The starting design was an antibody Fv modelled against a DUF7344 domain-containing protein from Haladaptatus, or possibly one domain of it.

Target sequence: MVQSESIRLDAVFNILSDGERRRVMNHLTNASDGTATLEELATLGNDSAGSEVRLRHIHLPRLDAAKLIEYDARTETIRYHDSPLLENILDCCLESDPAL

Starting design: VH: QVQLVQSGGEVKKPGASVKVSCKASGYTFIDFPISWVRQAPGQGLEWMGWILPALGKTNYEQKFQGRVTMTTDTSTGTAYMELRSLTSDDTAVYYCARQVPAPPGRTGRHVMDVWGQGTTVTVSS VL: DIQLTQSPDSLAVSLGERATINCKSSQSLFDSKRQKNALAWYQQKPGQPPKLLIYWASSRESGVPDRFSGSGSGTDFTLTISSLQAEDVAVYYCQQSLGGHITFGGGTKVDIK

All structures and binding outcomes here were computed, and none was tested experimentally. Numbering runs sequentially along each chain. Binder residues are marked heavy or light, and unmarked residues belong to the target.

The heavy chain supplied most of the interface. CDR-H1 lay against E5, R8, P84, L85 and N88, while CDR-H2 covered a largely hydrophobic helical surface including L9, F13, I89, C92 and C93. CDR-H3 and CDR-L1 reached the region around N26, T29 and D91. Each round was compared with the reference, the best design up to that point.

In round 1, the predicted outcome of heavy R106P, in CDR-H3, was a wash. The arginine had formed a salt bridge with D82 and hydrogen bonds to the backbone of T29 and A31. Proline, with neither a charge nor a backbone NH, only rested against T29 and E87, and heavy T107 also lost contacts. These interactions apparently contributed little overall, and the starting design remained the reference.

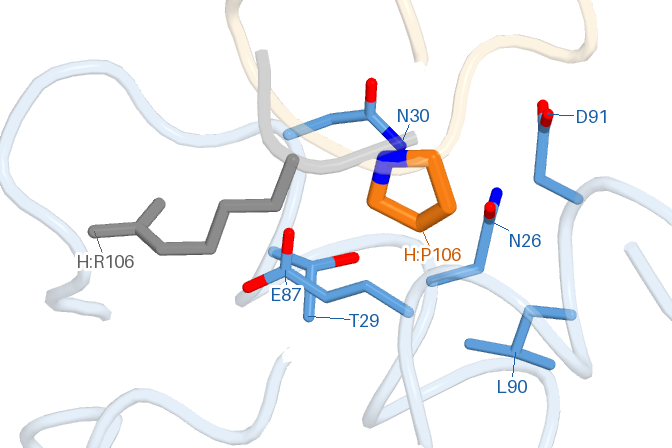
Heavy R106P near target T29, N30 and E87, with the old binder laid onto the new pose, the old side chain gray, the new one orange and target residues blue. The close-ups each come from a single predicted structure, whose polar contacts are dashed; the discussion ignores those that don't recur across predictions.

With heavy K57P in place in round 2, the target was predicted to be engaged far worse than by the reference. The CDR-H2 lysine had lain against C93, and the variant could not be placed reliably on the target. Proline may have distorted the backbone here, so the result need not imply a requirement for lysine.

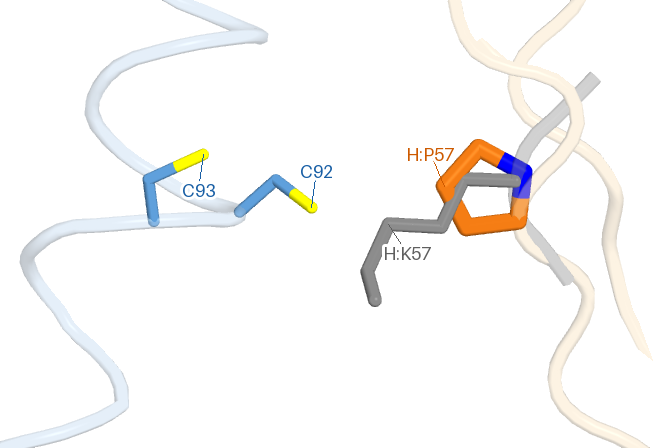
Heavy K57P with target C92 and C93.

Round 3 altered CDR-H1 by heavy T28E, and the modelled grip tightened. Threonine had only grazed R8, whereas the longer, negatively charged glutamate formed a salt bridge with it. That attraction presumably outweighed the repulsion from nearby E5. Heavy T74, in the framework, also settled against M1. This design became the reference.

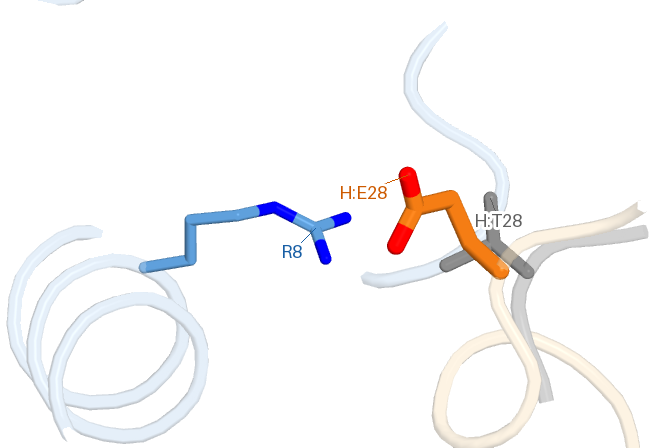
Heavy T28E with target R8.

In round 4, the model indicated that heavy D31V greatly weakened the interface. Valine preserved this CDR-H1 position's contacts with P84 and L85 and its backbone hydrogen bond to N88, but could not replace the aspartate's salt bridge with R8. Heavy F32 also lost P84, and heavy P33 and heavy L52 lost N88, suggesting that the charge pair helped seat the surrounding loops.

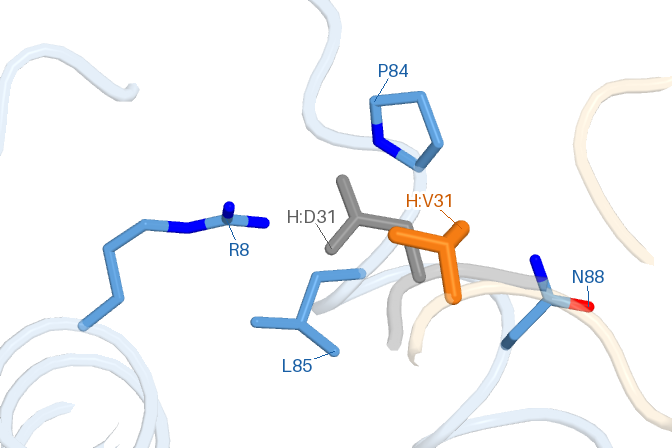
Heavy D31V with target R8, P84, L85 and N88.

The computed outcome of round 5, heavy P101T in CDR-H3, was a gain. Both residues only skirted N88 and D91, so direct contact did not explain it. Elsewhere, heavy R109 gained a salt bridge with D91 as heavy T107 and heavy G108 let go of that residue. Removing the rigid proline may have let the loop present a better partner to the acid. The swap was carried forward.

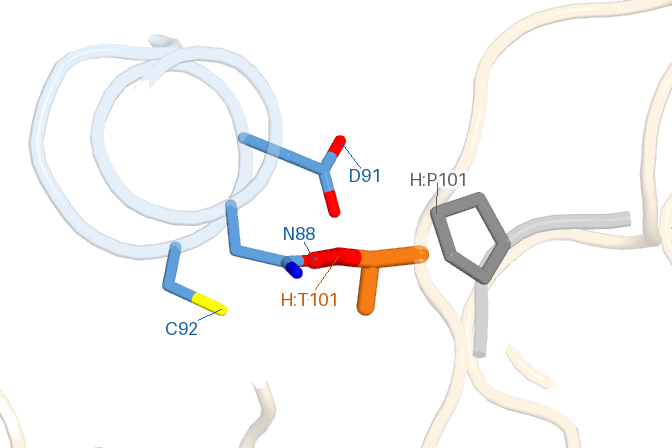
Heavy P101T with target N88, D91 and C92.

With heavy F32K in round 6, predicted engagement was far poorer than in the reference. The CDR-H1 phenylalanine had rested on P84, a favorable pairing of aromatic and proline rings. The flexible, charged lysine hardly reached P84 or N88, and heavy I30 lost contact with M1.

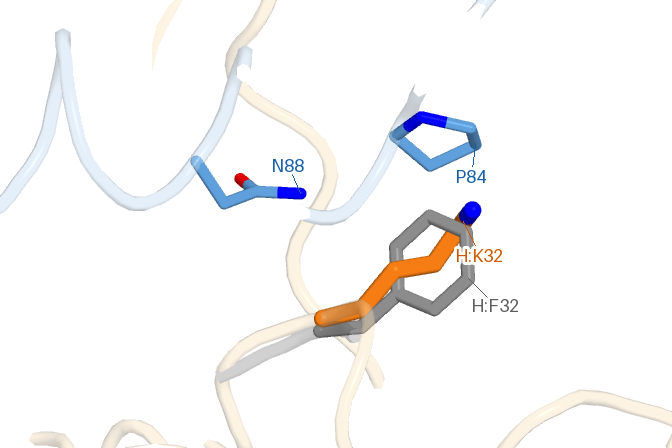
Heavy F32K with target P84 and N88.

Round 7 introduced heavy R106K, which left the modelled grip about as it was. Lysine retained the arginine's salt bridge with D82, adding contact with E87 and a backbone hydrogen bond to T29. Since proline had also been tolerated, this position seemed to depend little on charge or shape. The reference was unchanged.

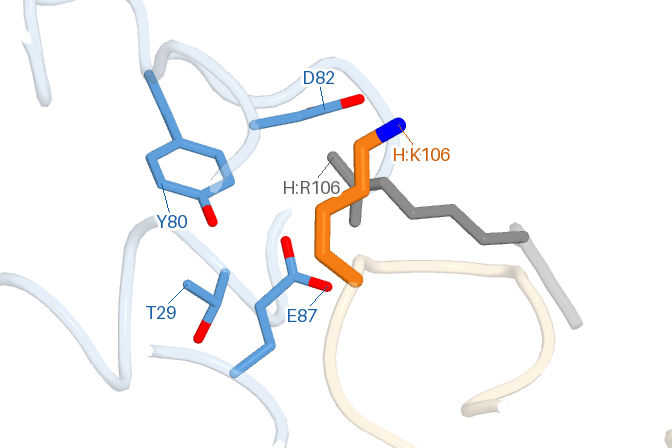
Heavy R106K near target T29, Y80, D82 and E87, with the old binder laid onto the new pose.

In round 8, heavy F32T was predicted to weaken the interface. The small, polar threonine only brushed P84 and N88. The loss was milder than with lysine, but both swaps gave up the close fit against P84, pointing to a preference for a large nonpolar side chain.

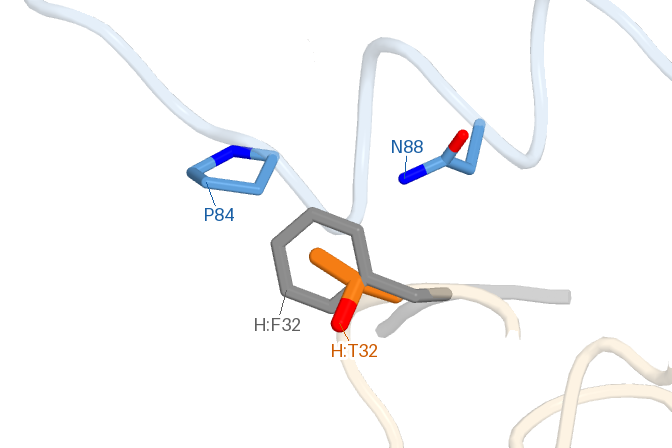
Heavy F32T with target P84 and N88.

Round 9 applied heavy D31V to the current reference, and the predicted outcome was a large loss. Valine lay against P84 and L85 and kept the backbone bond to N88, but the salt bridge with R8 again disappeared. Heavy R109 also lost its bridge with D91. The CDR-H3 swap had evidently not made the aspartate dispensable.

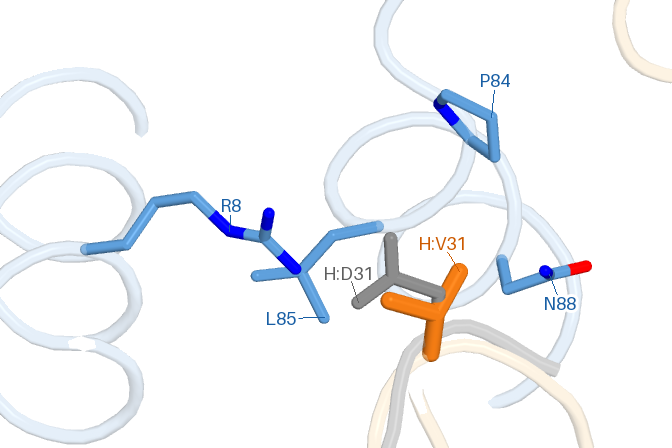
Heavy D31V with target R8, P84, L85 and N88.

With heavy P104R in round 10, the target was expected to be engaged about as well as by the reference. This CDR-H3 proline had been at the fringe of S32, and arginine instead lay against N30. It formed no salt bridge, which may explain why the added charge brought no benefit. The swap was not kept.

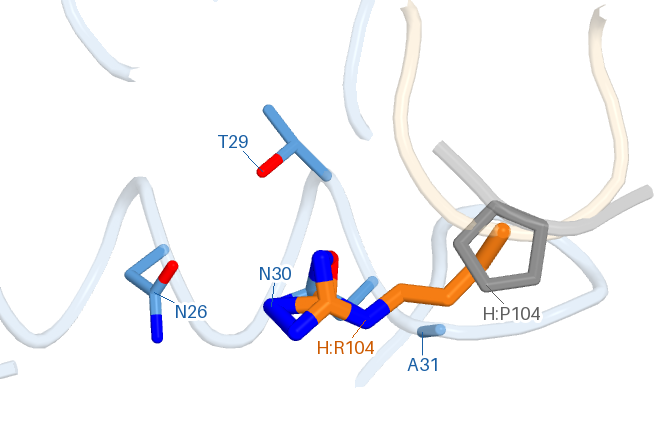
Heavy P104R with target N26, T29, N30 and A31.

Round 11 changed CDR-L1 by light R34E, and the modelled grip loosened. Arginine had made a hydrogen bond to N30 and a salt bridge with D91, whereas glutamate had only glancing contact with N30 and S32. The bridge from heavy R109 to D91 was lost too. Reversing the charge probably suited this acidic site poorly.

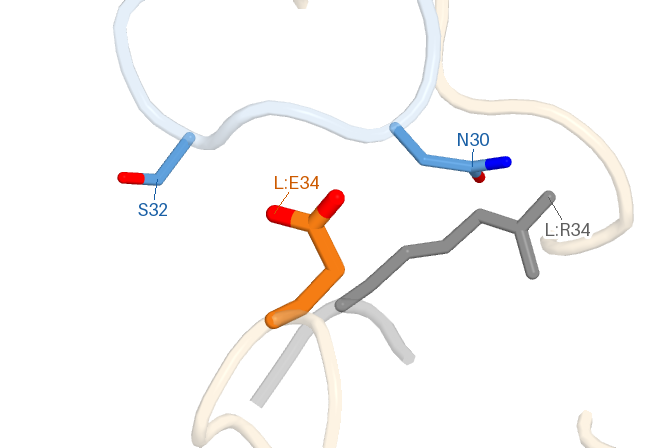
Light R34E near target N30 and S32, with the old binder laid onto the new pose.

In round 12, the model indicated a weaker interface with heavy I30K. The CDR-H1 isoleucine had nestled against M1, E5 and L85. Lysine exchanged these contacts for hydrogen bonds to S6 and the backbone of I7, while heavy E28 lost its bridge with R8. The new polar bonds apparently did not repay the lost packing and charge pairing.

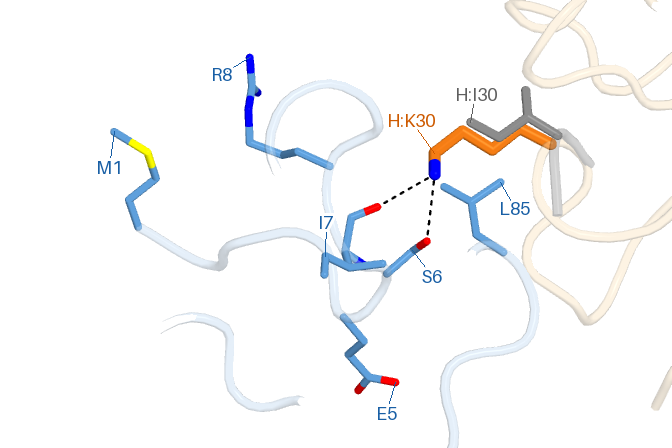
Heavy I30K with target M1, E5, S6, I7, R8 and L85.

The predicted outcome of round 13, heavy A54F in CDR-H2, was a large loss. Alanine had sat just within reach of M1, L9 and L85, and the variant yielded no dependable binding arrangement. Although those neighbors are hydrophobic, the space was probably too small for a phenyl ring.

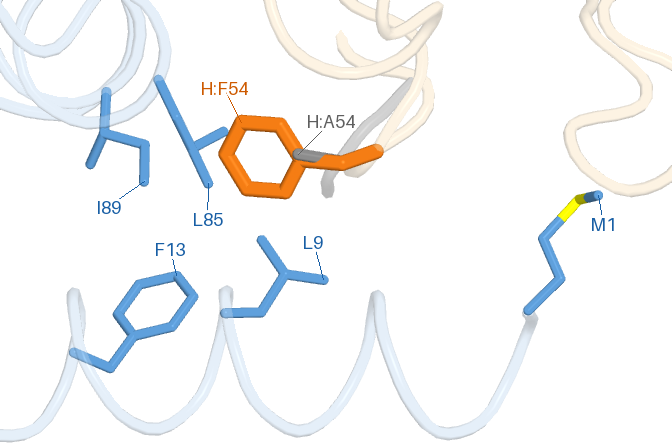
Heavy A54F with target M1, L9, F13, L85 and I89.

With heavy D31G in round 14, computed engagement fell far below that of the reference. Glycine kept the backbone bond to N88 but lost R8 and L85, and contacts with M1 were lost elsewhere. Valine had preserved the L85 contact and also fared badly, so the missing salt bridge was the likeliest common cause.

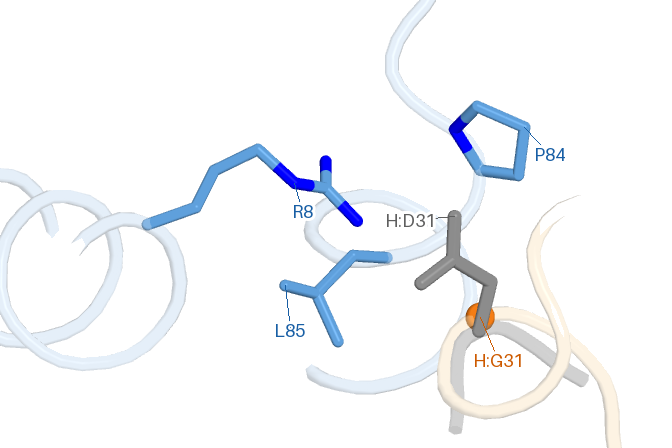
Heavy D31G with target R8, P84 and L85.

Round 15 shortened a CDR-H2 side chain by heavy L55V, and the modelled grip tightened. Leucine had touched L9, F13 and C93, while valine retained only F13. The contacts alone did not explain the gain, though a smaller hydrophobic residue may have eased crowding. This design became the reference.

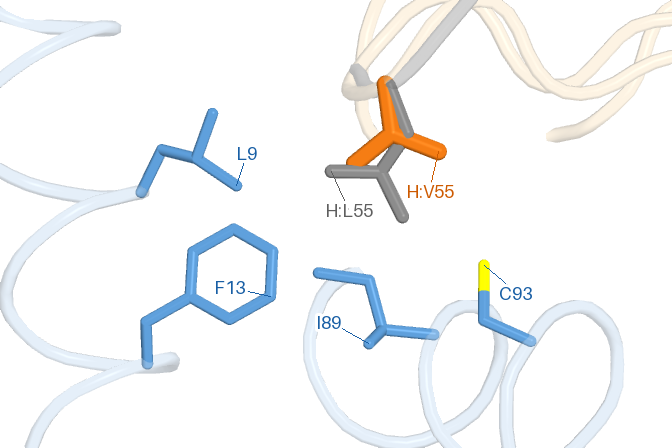
Heavy L55V with target L9, F13, I89 and C93.

The best design combined heavy T28E, heavy P101T and heavy L55V. It was predicted to bind far better than the starting design, with a confidently modelled interface in which heavy T101 also formed a hydrogen bond to E87.

Final design: VH: QVQLVQSGGEVKKPGASVKVSCKASGYEFIDFPISWVRQAPGQGLEWMGWILPAVGKTNYEQKFQGRVTMTTDTSTGTAYMELRSLTSDDTAVYYCARQVTAPPGRTGRHVMDVWGQGTTVTVSS VL: DIQLTQSPDSLAVSLGERATINCKSSQSLFDSKRQKNALAWYQQKPGQPPKLLIYWASSRESGVPDRFSGSGSGTDFTLTISSLQAEDVAVYYCQQSLGGHITFGGGTKVDIK

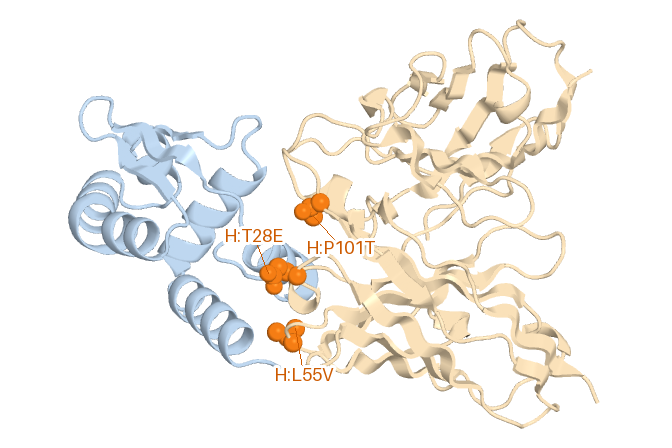
The whole final complex, with the target pale blue, the binder pale orange and side chains that differ from the start shown as orange spheres.

Overall, the predictions favored acidic side chains facing R8, above all heavy D31, supported by heavy E28. They favored nonpolar packing alongside, with heavy I30 against M1 and L85 and the ring of heavy F32 against P84. In CDR-H2, they preferred compact residues, heavy A54 and heavy V55, near L9 and F13, while the untested heavy W50 and heavy L52 covered C92 and I89. Around D91 and N30, they favored basic partners, heavy R109 and light R34, with threonine preferred over proline at heavy 101. Heavy 104 and heavy 106 tolerated the changes tried. The swaps to avoid were those that removed the acid at heavy 31, put lysine at heavy 30 or a polar residue at heavy 32, added bulk at heavy 54, introduced proline at heavy 57, or reversed the charge at light 34.